A phenylalanine near the C-terminus of the target, a DUF7674 domain-containing protein from Alteromonadales, is met by both helices of the 68-residue starting minibinder. Beside it lies an acidic patch.

Target sequence: MSKIVIRRFLKDITQHFPEAVPLMEQHEKWAYTSRFEAFSELTNQAFNSGDIDKAIAYLNYMSDKFESASGIEAEYIDVYYVEHLFFSCTTQGIDLGWSLVPKNLQQLYINFHGLAPNKKL

Starting binder: DEMREMLREMIAMLYEMVQMVRQMISEYEAMRHRGSEDEEEAEEIERELMRILYELRQMVKRLHAELN

Folding the sequences together gives this model.
Amino acid sequence: MSKIVIRRFLKDITQHFPEAVPLMEQHEKWAYTSRFEAFSELTNQAFNSGDIDKAIAYLNYMSDKFESASGIEAEYIDVYYVEHLFFSCTTQGIDLGWSLVPKNLQQLYINFHGLAPNKKL
Amino acid sequence: DEMREMLREMIAMLYEMVQMVRQMISEYEAMRHRGSEDEEEAEEIERELMRILYELRQMVKRLHAELN
């Protein structure tokens, strides 16, 4: 039932960022969690490659969406986008990327992971 | 000090459980695509897994708050 909202969210992402399509299409059309997570992976790739302009654009898009998100949209941003940030990132990608993450998303990250990604326990 | 180390070990275990449940959700999404006669059952299981994932994530967040 609420999946229609996520399907529309995924379509909006691809309309804003067509470069997300190849990663998302590695997953079945209705694999919404995996396709959403693919956008987080695209952001991680931007961190690792030093593509600051793309990383900022992706992060600001998600930060703005979080501010207006419904319950399920906010859940997907938290669980399938923010939780996955910096997964498979190099040390350099982490150091570059963390300061680019808007504060609302940083808070989600720290709430789950406990610390910023460049401050391991 | 020993208390804090125990909490960190509990968090690590919960992270593993979160990853397992996330993987299970992905597998049930894939199962629905195959046109199974059990599509309604798979959808119900997926919904229950998402509830469990939420509870596990809440536990992680609570334990991090205890560390801080």

That phenylalanine is F112, and the patch comprises the target's E37, D78 and E83. Farther along, the binder reaches the target's K3 and the stretch from E28 to T33. All structures and binding outcomes here are computer predictions, not measurements.

## Round 1: Y54->F

Y54->F removes a hydroxyl from a residue on the binder's second helix that has no lasting contact with the target. Following this mutation, the binder is predicted to hold the target about as tightly as the starting design. F54 also stays clear of the target, so the hydroxyl probably had little to contribute. Y54 is kept.

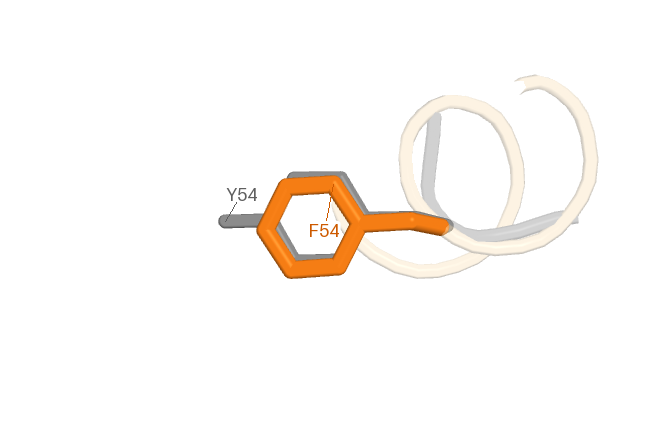
Y54->F, with no target residue near enough to draw; close-ups show the old side chain in gray, the new in orange and target residues in blue. Only one of the repeated predictions is pictured each time, with dashes for its possible hydrogen bonds; the discussion ignores those that don't recur across predictions.

## Round 2: R57->Y

Binder R57, on the second helix, forms salt bridges with the target's D78 and E83 and rests against V79 and F112. R57->Y seems to diminish predicted affinity sharply. The variant has no reliable docked position, so its contacts cannot be read. A broad, rigid ring may not fit where a flexible arginine does. R57 stays.

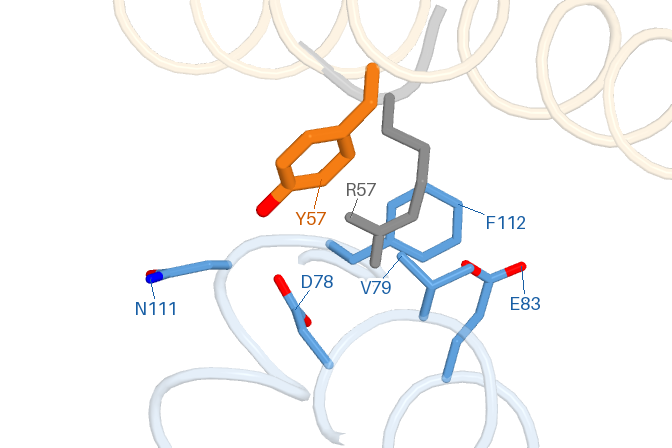
R57->Y laid onto the earlier design's pose, with target D78, V79, E83, N111 and F112.

## Round 3: R22->K

R22->K shortens a cationic side chain on the binder's first helix. The arginine pairs with the target's E37 and E83, hydrogen-bonds to the V79 backbone and lies against Y80 and E83. Predicted binding by the variant surpasses that of the starting design.

K22 keeps the salt bridges and backbone bond, and nestles against V79 and Y80. Elsewhere, binder E29 gains a salt bridge to target K3 and contacts with Y32, while binder Y15 loses its backbone bonds to F112 and H113, and binder V18 leaves F112. The compact ammonium group may suit this acidic site better, letting the helix settle differently. This becomes the best design so far.

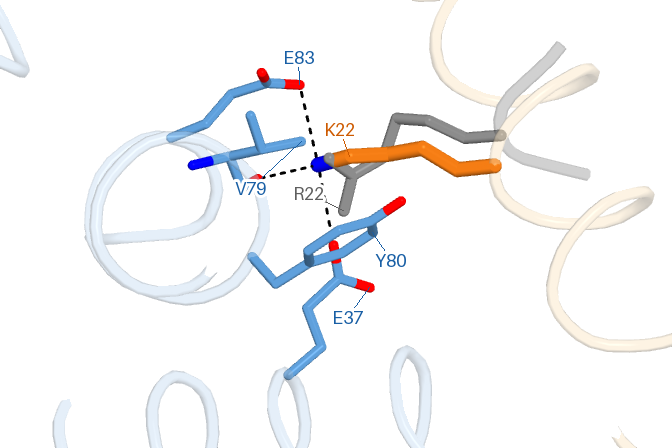
R22->K with target E37, V79, Y80 and E83.

## Round 4: R57->F

R57->F puts a wholly nonpolar ring in place of the binder arginine that spans the target's D78, E83, V79 and F112. Relative to the best design so far, it makes the modelled interaction much weaker. Again no dependable pose emerges, which suggests that tyrosine's difficulty lay in its ring rather than its hydroxyl. The mutation is dropped.

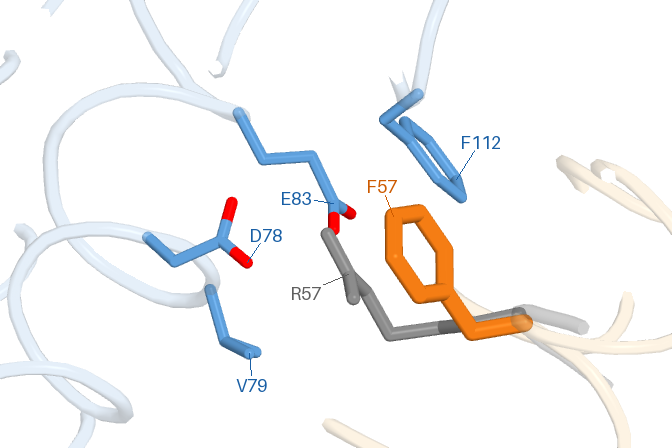
R57->F laid onto the earlier design's pose, with target D78, V79, E83 and F112.

## Round 5: K22->M

K22->M keeps a long, flexible chain but removes the charge facing the target's E37 and E83. With this mutation, the binder is expected to bind less tightly than the best design so far. M22 touches target Y80 and H84, but the salt bridges and the V79 backbone bond are gone. Binder Y15 recovers its backbone bonds, apparently without making up for the loss of charge pairing. K22 is retained.

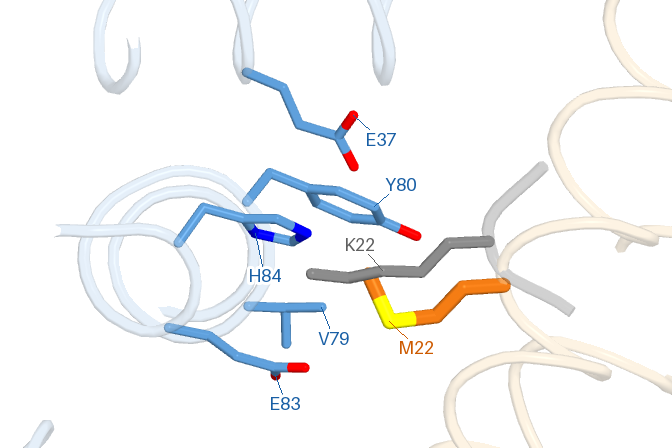
K22->M with target E37, V79, Y80, E83 and H84.

## Round 6: H64->F

Binder H64, late in the second helix, hydrogen-bonds to the target's H113 backbone and sits against H113 and G114. H64->F seems to leave predicted affinity intact. F64 loses the bond but covers F112 as well as H113 and G114, so added nonpolar contact may offset the polar loss. H64 stays.

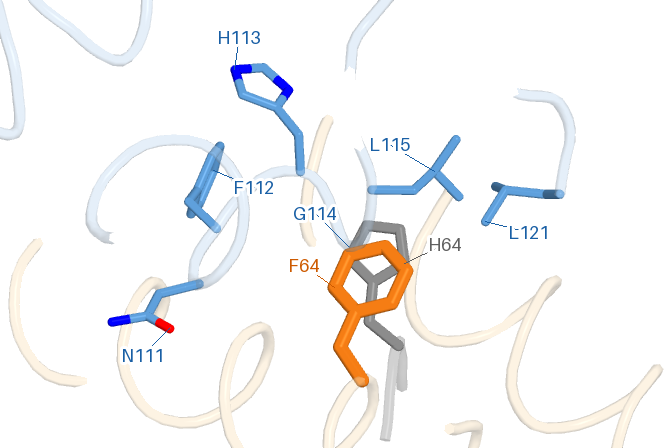
H64->F with target N111, F112, H113, G114, L115 and L121.

## Round 7: R8->F

R8->F alters an early residue of the binder's first helix, which leans on the target's terminal L121 and hydrogen-bonds to its backbone. Computed binding by the variant resembles that of the best design so far. F8 keeps only the packing, suggesting that a hydrogen bond to a chain end is worth little here. The mutation is not carried forward.

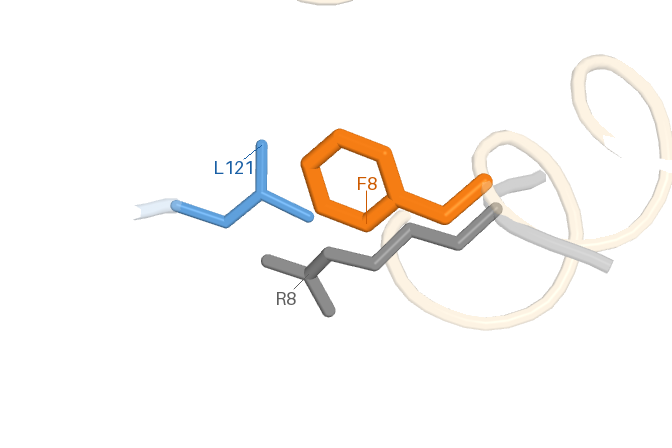
R8->F with target L121.

## Round 8: A30->K

Binder A30, toward the end of the first helix, touches the target's loop residue E28. Relative to the best design so far, A30->K makes the predicted interaction neither stronger nor weaker. K30 only grazes target E28 and W30 and forms no salt bridge. The lysine probably stays mostly in water, where a nearby opposite charge offers little. A30 is kept.

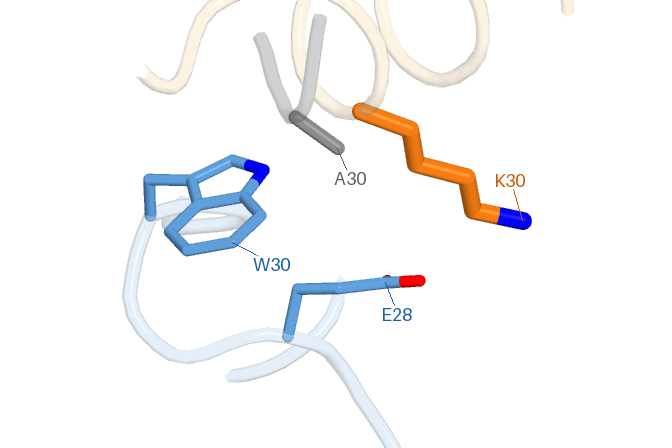
A30->K with target E28 and W30.

## Round 9: A30->P

A30->P puts proline at the same binder position beside target E28. After this mutation, the binder is expected to hold on about as tightly as the best design so far. P30 still touches E28, though binder S26 loses its hydrogen bond to target S34. Proline usually disturbs helices, and may be tolerated because this one is nearing its end. Alanine remains.

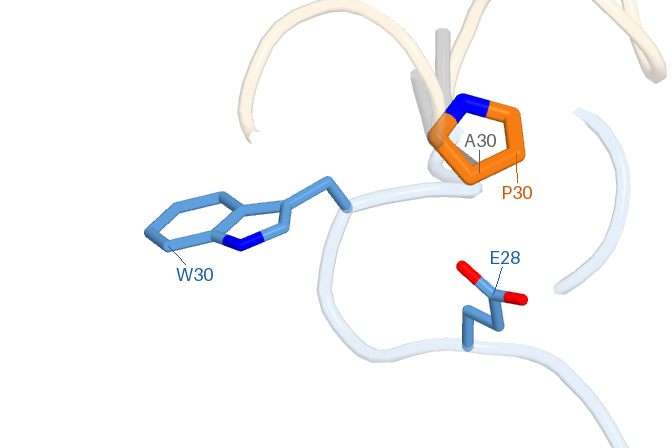
A30->P with target E28 and W30.

## Round 10: R57->N

R57->N gives the binder a short, neutral, polar residue in place of the arginine paired with target D78 and E83. It seems to preserve predicted affinity. N57 touches only F112. Binder Y15 regains its backbone bonds and V18 returns to F112, while binder E29 loses its salt bridge to K3.

The salt bridges from position 57 thus look dispensable, and lost charge alone is unlikely to explain the aromatic results. R57 is kept.

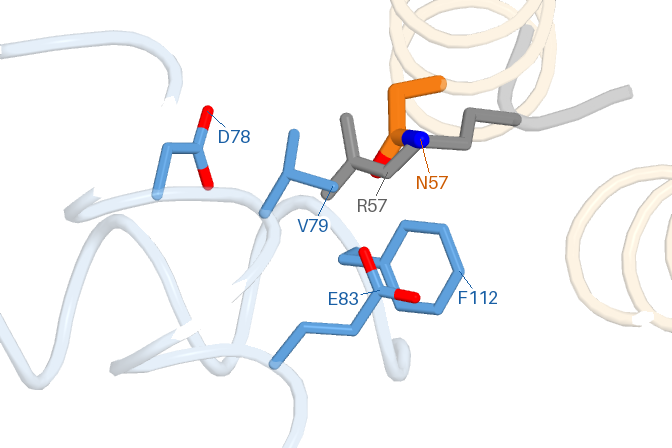
R57->N with target D78, V79, E83 and F112.

## Round 11: E29->F

Binder E29, on the first helix, pairs with target K3, lies along A31, Y32 and T33, and hydrogen-bonds to Y32 and T33. Modelled binding by the E29->F variant is on a par with that of the best design so far. F29 simply rests on K3 and T33, and binder V18 regains F112. The polar bonds may barely repay the cost of stripping water from a glutamate. E29 stays.

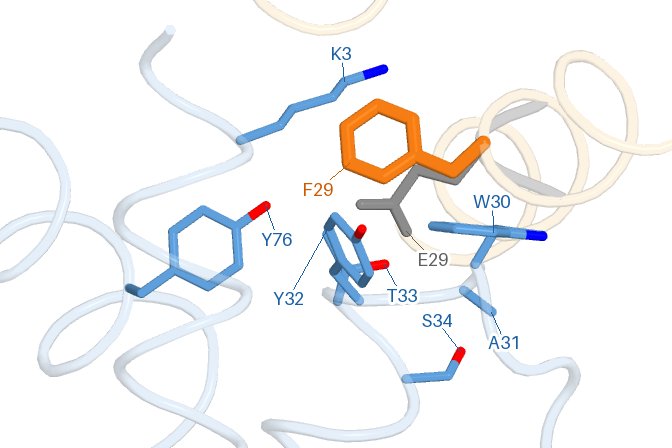
E29->F with target K3, W30, A31, Y32, T33, S34 and Y76.

## Round 12: R57->I

R57->I places a branched hydrocarbon where the binder's arginine meets target D78, E83, V79 and F112. Compared with the best design so far, it makes the predicted interaction weaker. I57 keeps the contacts with V79 and F112 but loses the salt bridges. Asparagine loses those too without penalty, so the likelier cost is rigid, nonpolar bulk beside the target's carboxylates. The mutation is set aside.

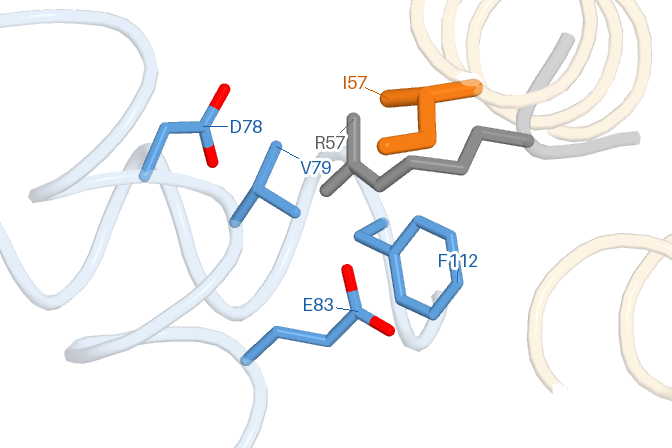
R57->I with target D78, V79, E83 and F112.

## Round 13: V60->F

V60->F enlarges a residue on the binder's second helix that sits directly against target F112. Following this mutation, the binder is predicted to bind less tightly than the best design so far. F60 still touches F112 and gains no new partner. The contacts do not explain the decline, though the space may be too tight for a ring. V60 is retained.

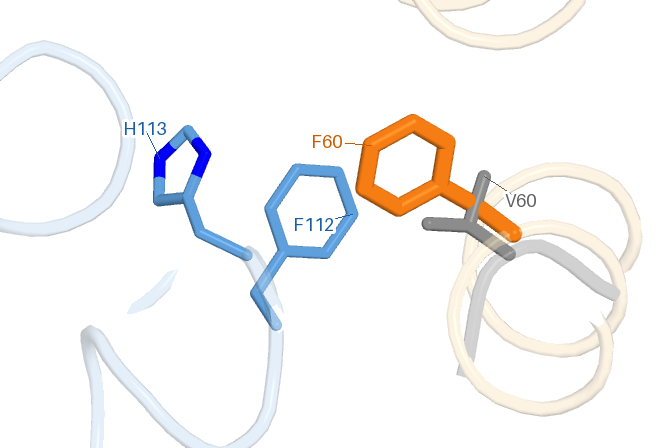
V60->F with target F112 and H113.

## Round 14: K22->Y

K22->Y replaces the binder lysine that engages target E37, E83 and the V79 backbone. It seems to reduce predicted affinity greatly. Y22 lies against V79, Y80 and E83 and hydrogen-bonds to E83, but the salt bridges and backbone bond disappear, as does the bond from binder S26 to target S34. A hydroxyl appears to be a poor substitute for a charge, and the ring's bulk may explain the steeper fall than with methionine. K22 stays.

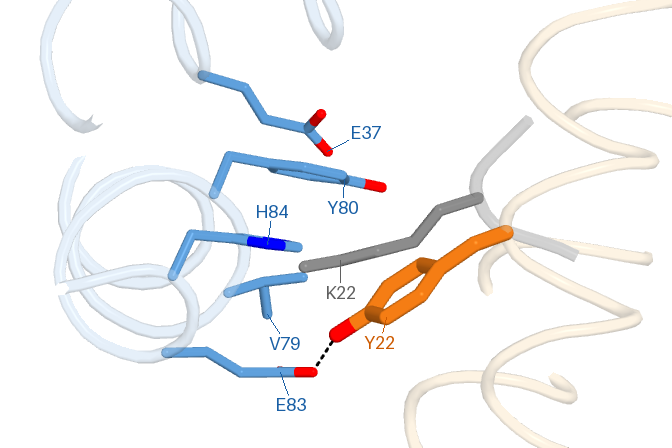
K22->Y with target E37, V79, Y80, E83 and H84.

## Round 15: R32->H

Binder R32, at the end of the first helix, sits near the like charge of target K3. Predicted binding by the R32->H variant roughly matches that of the best design so far. H32 rests on target W30 and the charge conflict is gone. Water probably screens that repulsion already, leaving little to gain. The mutation is not adopted.

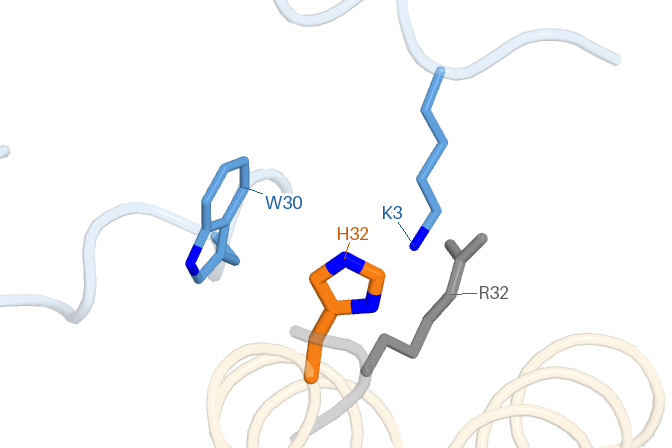
R32->H with target K3 and W30.

## Round 16: Y15->K

In the best design so far, Y15 on the binder's first helix lies against target F87 and F112. Relative to that design, Y15->K makes the computed interaction stronger.

K15 keeps contact with F112 and hydrogen-bonds to the backbone and side chain of H113. Binder V18 returns to F112 as binder K61 leaves it, but that shift also occurs in neutral rounds. The gain more likely comes from lysine's dual character, with its hydrocarbon stem against the ring and its amine reaching H113. The mutation is carried forward.

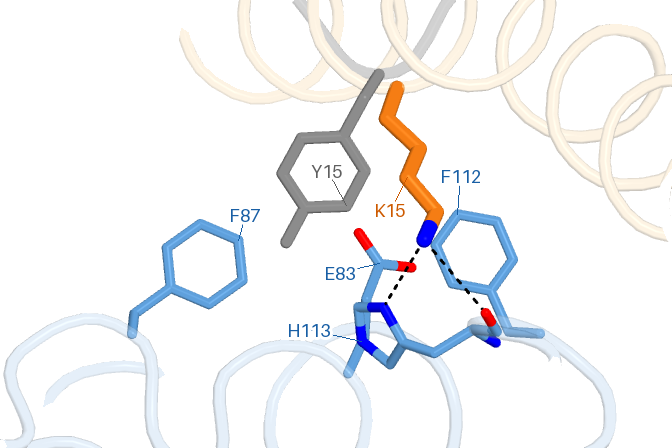
Y15->K with target E83, F87, F112 and H113.

## Round 17: V60->R

V60->R puts a long, charged residue in place of the binder valine that abuts target F112. With this mutation, the binder is expected to bind far less tightly than the best design so far. R60 touches F112 and hydrogen-bonds to its backbone, but binder K15 loses its contacts with F112 and H113. The arginine may crowd or repel the lysine, and, as with phenylalanine, size is a plausible problem. V60 stays.

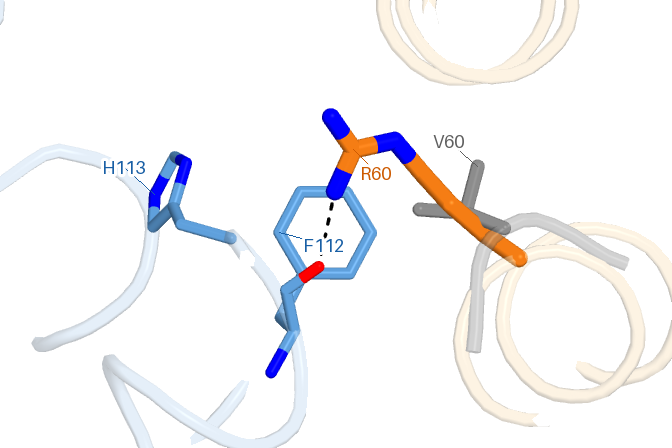
V60->R with target F112 and H113.

## What the target wants

The best design overall carries Y15->K + R22->K and is predicted to bind far better than the start.

Final binder: DEMREMLREMIAMLKEMVQMVKQMISEYEAMRHRGSEDEEEAEEIERELMRILYELRQMVKRLHAELN

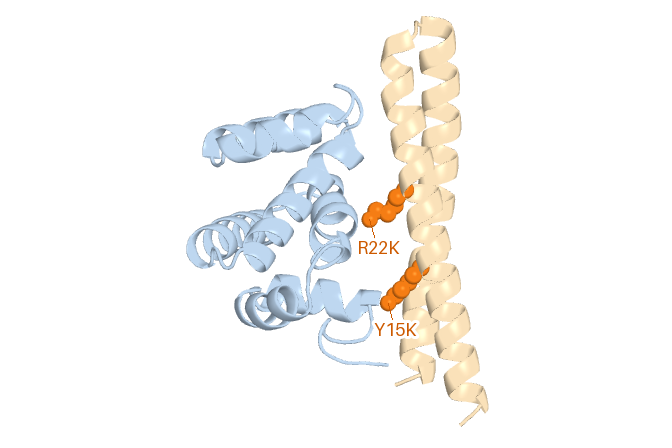
The final complex, with the target in pale blue, the binder in pale orange and the side chains changed from the start as orange spheres.

The predictions favor a binder anchored at the acidic patch and at F112. Binder position 22 needs a positive charge facing target E37 and E83, with lysine preferred to arginine and the neutral methionine and tyrosine best avoided. At binder position 15, lysine is favored over tyrosine, lying along F112 and bonding to H113. Binder position 60 does best as the compact valine against F112, and the larger phenylalanine and arginine are disfavored. Binder position 57 accepts arginine or asparagine, so it appears to need polarity and an easy fit more than charge. Avoid isoleucine there, and above all aromatic rings.

Binder positions 8, 29, 30, 32, 54 and 64 tolerate the substitutions tried, with no clear predicted gain. Several of them make convincing hydrogen bonds or salt bridges, so a visible contact alone does not show that a residue carries this interface.